# Designing a minibinder against TrmK

The starting design is a 92-residue minibinder that sets one strand alongside a strand of its target and lays a helix over the neighbouring surface. That target is TrmK, a tRNA (adenine(22)-N(1))-methyltransferase from Bacillota, and the sequence used may cover just one domain.

Target: RTILEEGAAKLIGVTKLILQPNIAAWQLREWSEQNYWLITSEAILREDNKIYEIMVLTPSEKPVTWTKQEIFFGPCLLQEQSAIFKSKWRHEANTWQNIIQTISNNQPISTENQAKIRELEHKIALVEDVLK

Starting binder: QRSLRAAVRDLKIMTAGDINIVEVTLEEEEEEGEDEEEEDEREERELEKLIEMLEDLQKRKGGDLSPSFKRSIRIILRFLRRRYRKVKRRRR

A model of the two together, with the target as the first chain:
Amino acid sequence: RTILEEGAAKLIGVTKLILQPNIAAWQLREWSEQNYWLITSEAILREDNKIYEIMVLTPSEKPVTWTKQEIFFGPCLLQEQSAIFKSKWRHEANTWQNIIQTISNNQPISTENQAKIRELEHKIALVEDVLK
Amino acid sequence: QRSLRAAVRDLKIMTAGDINIVEVTLEEEEEEGEDEEEEDEREERELEKLIEMLEDLQKRKGGDLSPSFKRSIRIILRFLRRRYRKVKRRRR
């Protein structure tokens, strides 16, 4: 994210970006919204039993706005909801629940860890709302 | 001076922390009033060239690329090939 912010001026003349994030893709989607890049396509793929996401961005002359769910899950991936997409997010939610349980087993729970639990609970709720 | 034509379809692949980025510079020529068939033809040519450039990169640089780069190129190629087939089916 920070590297993209520093390199935004260097993208002059670029008509398309194909991004393959290795970490939280929502940060790139926020960046695209803030920098007038429209998300035109997304894919979710399984390779070697690992899940990868790809997003395609094109320049936009108009402001780009996405909903909270679209930023978190991907507007195109959210519309499709493939089996791979669902498998990924069920796994993520399960991982987050395990982390919450581990933190909760270590009493008393610090203020920092209480904030972490709230963050994870929020993300889990987002997943549960989408996957209903 | 007119290096724009040489750089129009250039690819730039970089790793920025935990992000693999492919920058694509496409031909900026776009006709007003282009119908769906003309758009599909342009997209098909663009995809065909992107795939060719990435395949060529794999062949020439296969031994010198990091495992992360090799995987990223492979995954992006799978995506591009899938989209290419969809565009071709719409045009038949």

The binder's second strand pairs with the target's Thr15, Lys16, Ile18 and Gln20 through backbone hydrogen bonds. From the binder's second helix, Ile75 and Phe79 rest on a patch around target Ile54, while Arg74 and Arg78 form salt bridges with target Glu47.

All structures and binding outcomes here are computed, and none has been checked by experiment. Each variant is built on the running best and compared with it.

1. What does p.Leu80Tyr do in the binder's second helix? Predicted affinity is about the same. Leu80 only grazes target Ile18, whereas the larger tyrosine settles against it. Other contacts come and go, with binder Phe79 losing target Val56, so the gains may simply be offset. The starting design remains the running best.

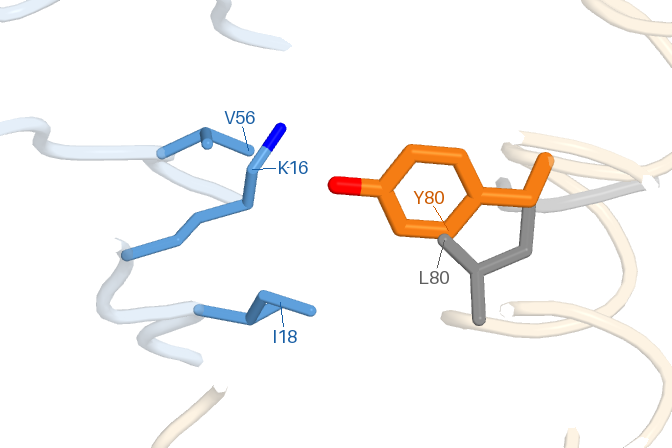
The p.Leu80Tyr replacement near target Lys16, Ile18 and Val56, with the old side chain gray, the new one orange and target residues blue. Dashes in these pictures mark polar contacts in a single prediction; a bond that most other predictions lack is treated as absent in the text.

2. How does p.Phe69Gln, earlier in that helix, fare? Predicted affinity is higher, and this becomes the running best. Neither side chain has a steady contact with the target, so any effect is probably indirect. Binder Ile19, Ser72 and Ile76 gain packing against target Pro21, Gln20 and Ile54, respectively, although binder Asn20 loses a hydrogen bond to Gln20 and Glu23 leaves target Leu11.

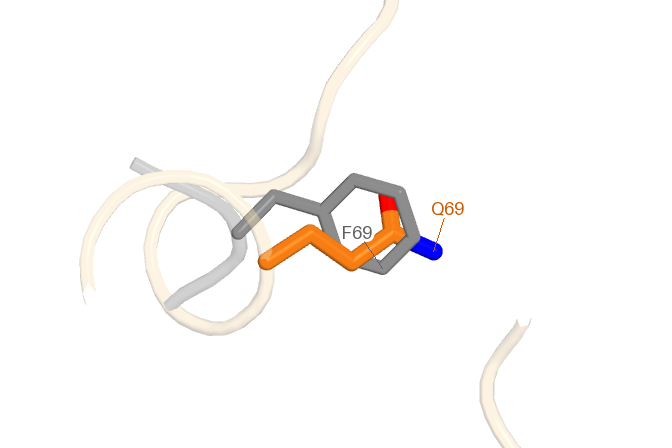
The p.Phe69Gln replacement, with no target residue close enough to draw.

3. What about p.Asn20Phe, on the pairing strand? It gives higher predicted affinity and is carried forward. Both residues make the same backbone hydrogen bond with target Gln20, and the ring adds no steady contact of its own. Phenylalanine favors strands more than asparagine does, so it may steady the pairing. Binder Glu23 also regains target Leu11.

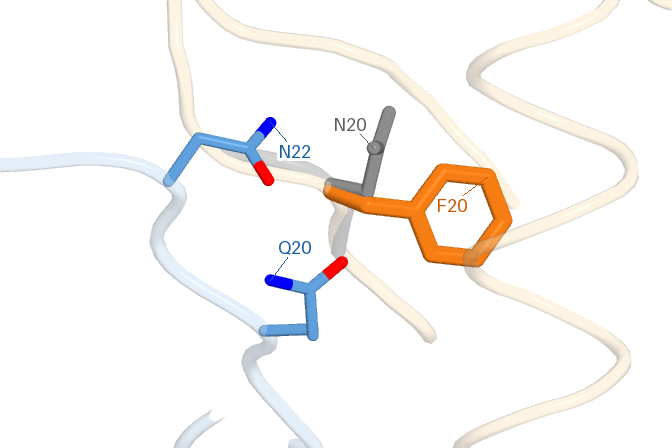
The p.Asn20Phe replacement beside target Gln20 and Asn22.

4. Further along the strand, what comes of p.Val24Lys/p.Thr25Val? Predicted affinity is far lower, and the pair is dropped. Val24 lies against target Lys16 and pairs with the backbone there and at Thr15. Lysine keeps only a bond to Thr15 and brings like charges together, while position 25 stays peripheral. Even binder Phe20 loses its backbone bond to target Gln20. Disrupted pairing at 24 is a plausible cause, though the replacements are not separated.

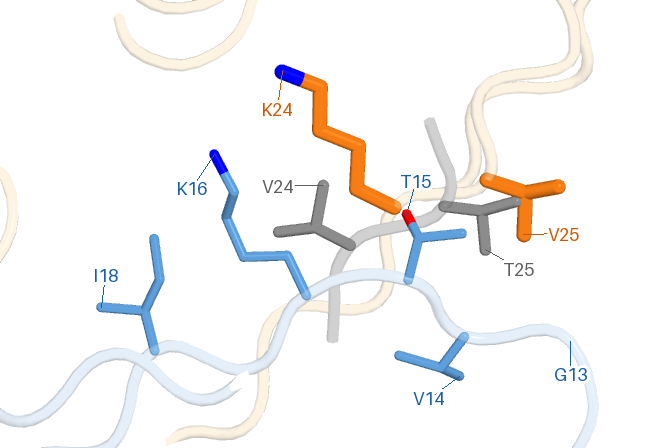
The p.Val24Lys/p.Thr25Val replacements with target Gly13, Val14, Thr15, Lys16 and Ile18.

5. Does p.Ser68Gln make a difference? Predicted affinity barely moves, so serine stays. In the binder's second helix, Ser68 just brushes target Asn22, and the longer glutamine finds no lasting partner. That faint contact seems to contribute little.

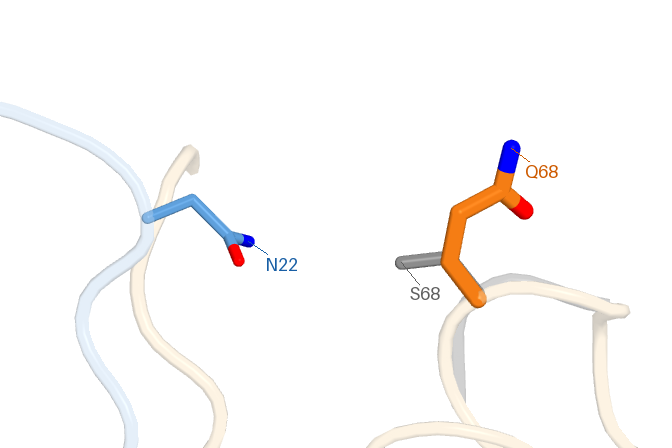
The p.Ser68Gln replacement near target Asn22.

6. What happens when p.Glu28Arg reverses a charge in a binder loop? The running best stands, with predicted affinity essentially level. Neither glutamate nor arginine engages the target steadily, which probably explains why the sign of the charge matters so little here.

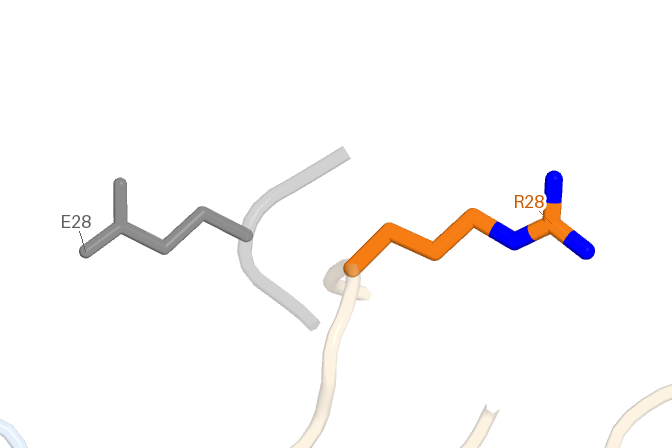
The p.Glu28Arg replacement, with no target residue within drawing range.

7. How do two aromatics, p.Ile19Phe/p.Ile21Trp, sit on the pairing strand? Predicted affinity is lower, and both isoleucines are retained. Phe19 keeps target Pro21 and Leu28 and adds Arg1, while Trp21 keeps target Leu19 and adds Leu4. The added contacts do not explain the decline. The rings may fit awkwardly, or the strand may miss isoleucine's branching close to the backbone, which suits an extended chain.

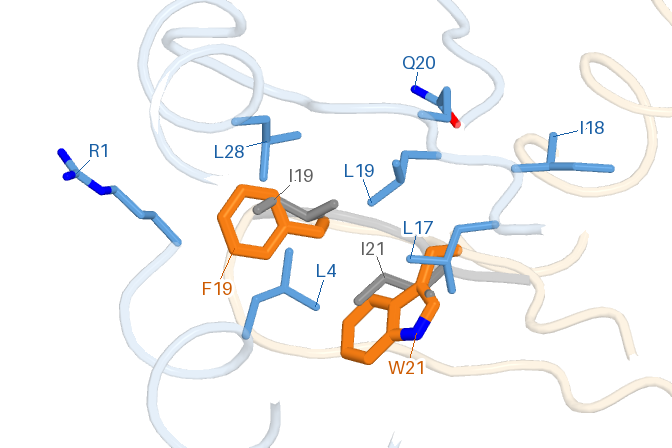
The p.Ile19Phe/p.Ile21Trp replacements among target Arg1, Leu4, Leu17, Leu19 and Leu28.

8. What is the effect of p.Glu23Gln/p.Leu50Phe? The variant has much lower predicted affinity and is set aside. Gln23 touches target Leu11, Val14 and Leu17 just as glutamate does. In the binder's first helix, Phe50 firms up leucine's marginal contact with target Ile18, while binder Ile76 loses target Gln20. These modest shifts leave so large a fall unexplained, and neither replacement can be singled out.

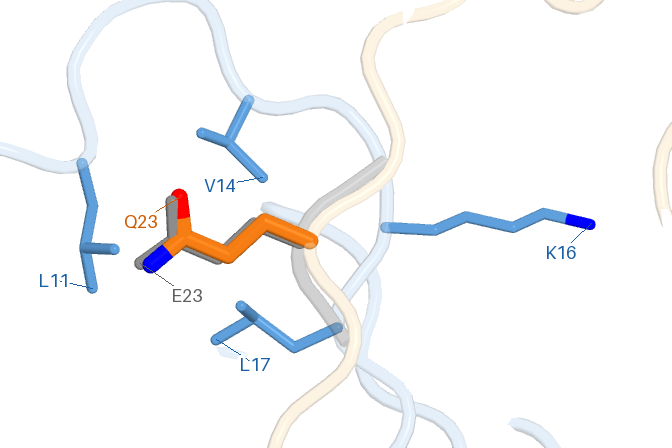
The p.Glu23Gln replacement with target Leu11, Val14, Lys16 and Leu17.

9. Where does p.Met14Phe/p.Ile19Tyr lead? Predicted affinity is roughly unchanged, and neither replacement is kept. On the binder's first strand, methionine's glancing contact with target Ile3 disappears, and phenylalanine finds nothing steady in its place. Tyr19 covers target Pro21 and Leu28 as isoleucine does. A ring at 19 thus appears tolerable, at least in this pairing.

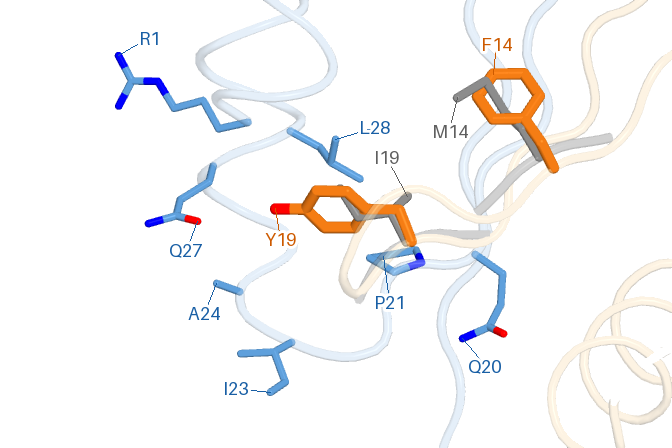
The p.Met14Phe/p.Ile19Tyr replacements, with target residues including Pro21, Ile23 and Leu28.

10. What follows from p.Phe20Tyr/p.Ser72Gly? Predicted affinity is far lower, so the running best is unchanged. Beforehand, both binder positions hydrogen-bond to target Gln20, Phe20 through its backbone. Afterward, the binder cannot be placed reliably at all. Glycine removes serine's hydroxyl and tends to loosen helices, while tyrosine adds a polar group that needs accommodating. Either could be responsible.

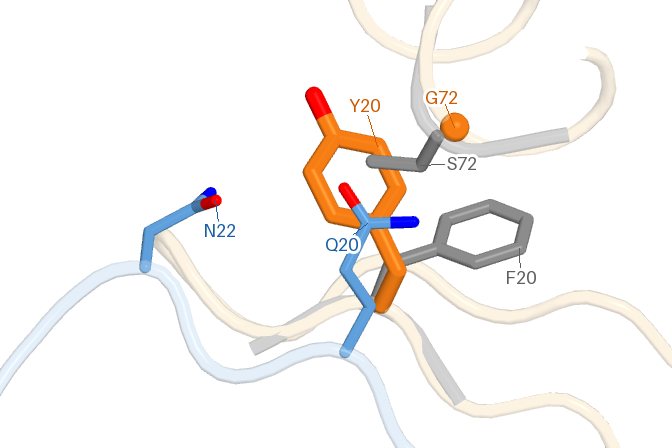
The p.Phe20Tyr/p.Ser72Gly replacements near target Gln20 and Asn22.

11. How does the design respond to p.Val24Glu/p.Arg71Tyr? Predicted affinity is again much lower, and the variant is discarded. Val24 normally anchors the strand at target Thr15 and Lys16, and Arg71 lies against target Tyr52 and hydrogen-bonds to it. With both replaced, no dependable binding arrangement emerges. Variants with either charge at 24 have now fallen sharply, hinting that valine's shape matters, but each carries a second replacement.

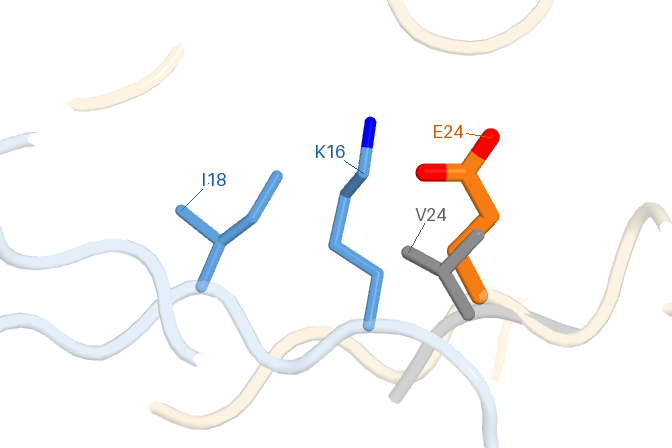
The p.Val24Glu replacement beside target Lys16 and Ile18.

12. What does p.Ile75Tyr do where the second helix meets the target? It leaves predicted affinity lower and is not adopted. Ile75 nestles against target Tyr52 and Ile54. Tyrosine keeps Tyr52 and reaches Gln20 and Glu47 but gives up Ile54, and binder Arg71 stops lying against Tyr52. The bulky ring may crowd this spot and disturb its neighbour.

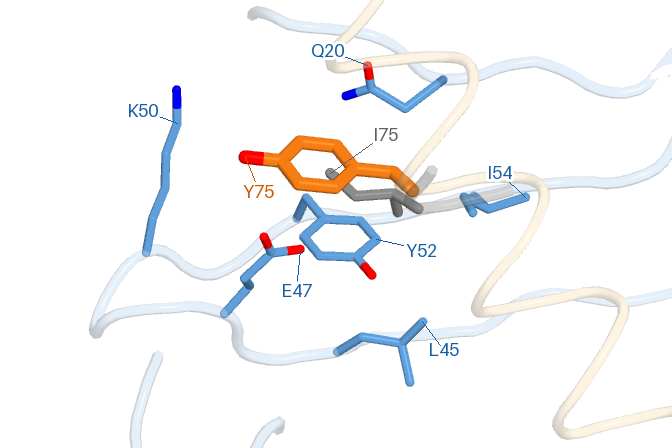
The p.Ile75Tyr replacement among target Gln20, Leu45, Glu47, Tyr52 and Ile54.

13. And two shorter side chains, p.Glu23Asp/p.Arg78Gln? Predicted affinity comes out lower, so neither is retained. Asp23 keeps target Leu17 but loses Leu11 and Val14. Gln78 still meets target Leu45, yet lacks arginine's salt bridge with Glu47 and its hydrogen bond to the Arg46 backbone. Losing those polar links is a reasonable explanation, although aspartate, a poor strand former, may share the blame.

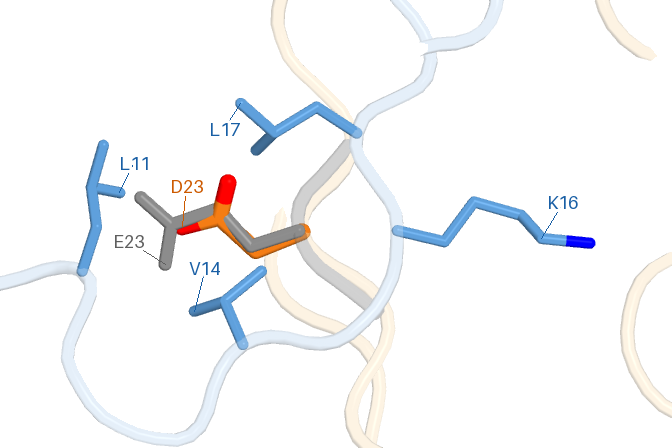
The p.Glu23Asp replacement with target Leu11, Val14, Lys16 and Leu17.

14. What does p.Glu23Ala/p.Ile75Leu bring? Predicted affinity is higher, making this the new running best. Ala23 touches only target Val14, but removes a charge from beside the nonpolar Leu11 and Leu17. Leu75 keeps target Tyr52 and spreads to Gln20, Leu45 and Glu47. Like tyrosine it gives up Ile54, but this time binder Ile76 takes over that contact. Either replacement, or both, could supply the gain.

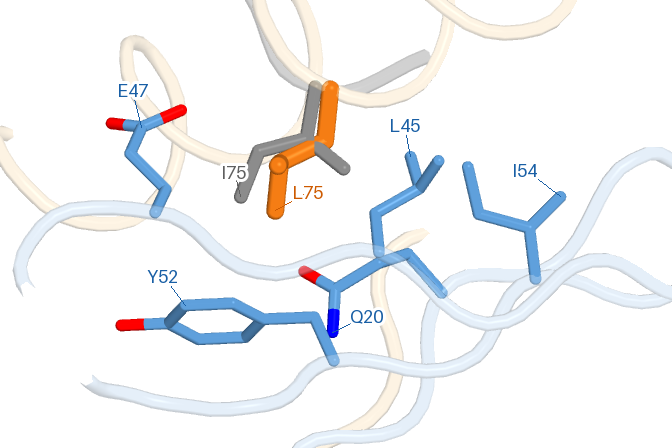
The p.Ile75Leu replacement among target Gln20, Leu45, Glu47, Tyr52 and Ile54.

15. What happens with p.Asp10Pro in the binder's first strand? Lower predicted affinity leaves aspartate in place. Neither residue holds a contact with the target, so the interface offers no explanation. Proline restricts the backbone and lacks an amide hydrogen, which could unsettle the binder's own sheet.

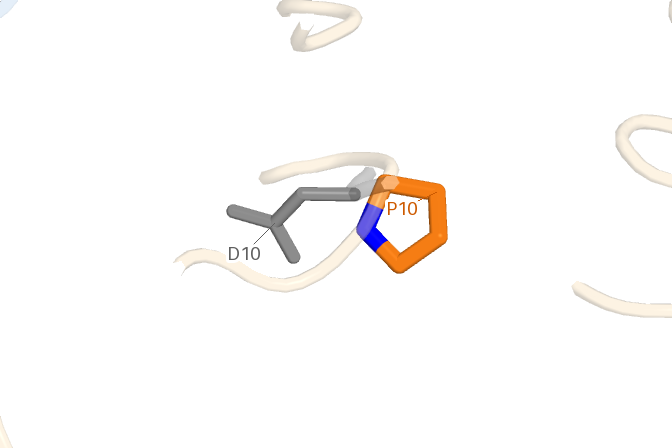
The p.Asp10Pro replacement, with no target residue near enough to show.

16. How does p.Met14Phe/p.Asp18Gly play out? With higher predicted affinity, it takes over as the running best. Met14 merely skims target Leu11, whereas Phe14 now rests against Lys10, whose long carbon chain can support a ring. In the loop, Gly18 sheds aspartate's packing with target Asn22 and Ile23 but keeps the backbone bond to Asn22, and may ease the turn. Phe14 brought no gain alongside Tyr19, but that was a different background, so the credit remains unassigned.

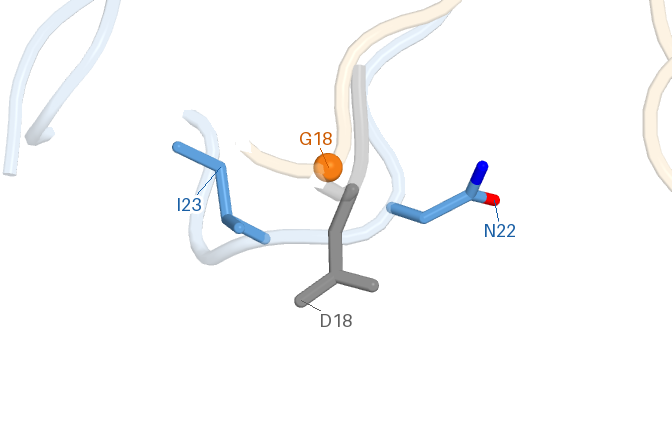
The p.Asp18Gly replacement beside target Asn22 and Ile23.

17. Does swapping isomers with p.Ile19Leu matter? Yes: predicted affinity is lower, and isoleucine stays. Ile19 now sits among target Ile3, Leu19, Pro21, Ile23 and Leu28. Leucine gains Leu4 but loses Ile3 and Ile23, and new contacts elsewhere do not compensate. Since the two side chains are equal in size, the difference probably lies in how their shapes fit this hydrophobic cluster.

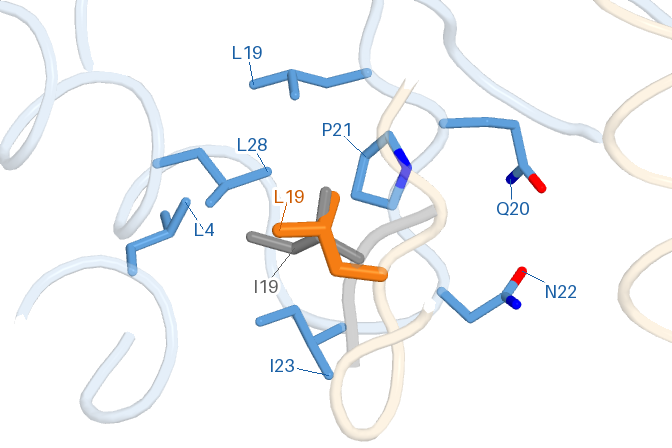
The p.Ile19Leu replacement among target Leu4, Leu19, Pro21, Ile23 and Leu28.

18. What does p.Thr25Asp change on the pairing strand? There is no appreciable shift in predicted affinity, and threonine is kept. Thr25 only skirts target Gly13, Val14 and Thr15, and aspartate stays similarly loose near Gly13 and Thr15. This position seems peripheral enough to accept a charge.

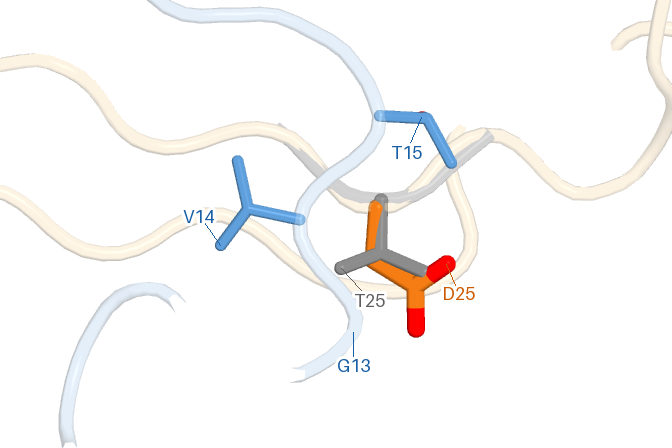
The p.Thr25Asp replacement near target Gly13, Val14 and Thr15.

The best design overall is variant 16, which carries p.Met14Phe/p.Asp18Gly/p.Asn20Phe/p.Glu23Ala/p.Phe69Gln/p.Ile75Leu. Its predicted affinity is far higher than that of the starting design, and its interface is modelled with confidence.

Final binder: QRSLRAAVRDLKIFTAGGIFIVAVTLEEEEEEGEDEEEEDEREERELEKLIEMLEDLQKRKGGDLSPSQKRSIRLILRFLRRRYRKVKRRRR

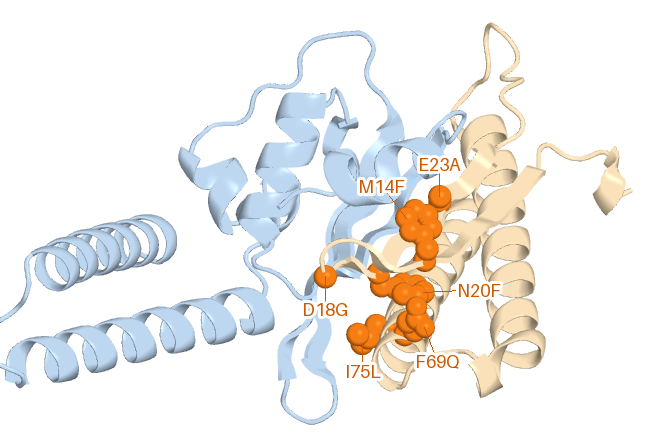
The final complex, with the target pale blue, the binder pale orange and side chains that differ from the start as orange spheres.

So what does this target want from a binder? The predictions favor a well-paired strand, with binder residues 18 to 26 hydrogen-bonding along the target backbone from Asn22 to Thr15. They favor isoleucine at 19 for the cluster around target Pro21 and Leu28, phenylalanine over asparagine at 20, and compact hydrophobic residues at 21 and 24. Ala23, Phe14 and Gly18 belong to the best design, though each arrived with a partner. Binder Glu46 also forms a salt bridge with target Lys16.

On the second helix, the favored arrangement has Leu75, Ile76 and Phe79 covering the surface around target Leu45 and Ile54. Polar groups border them: Arg71 bonds to target Tyr52, Ser72 to Gln20, and Arg74 and Arg78 to Glu47. Glutamine is preferred to phenylalanine at 69, despite making no steady contact.

The predictions argue against proline at binder position 10, leucine at 19, tyrosine at 75, and large rings at 19 and 21 together. On evidence from paired replacements only, they also discourage a charge at 24, the loss of Arg71, Ser72 or Arg78, and the combination of Gln23 with Phe50. The single replacements tried at 25, 28, 68 and 80 make little predicted difference.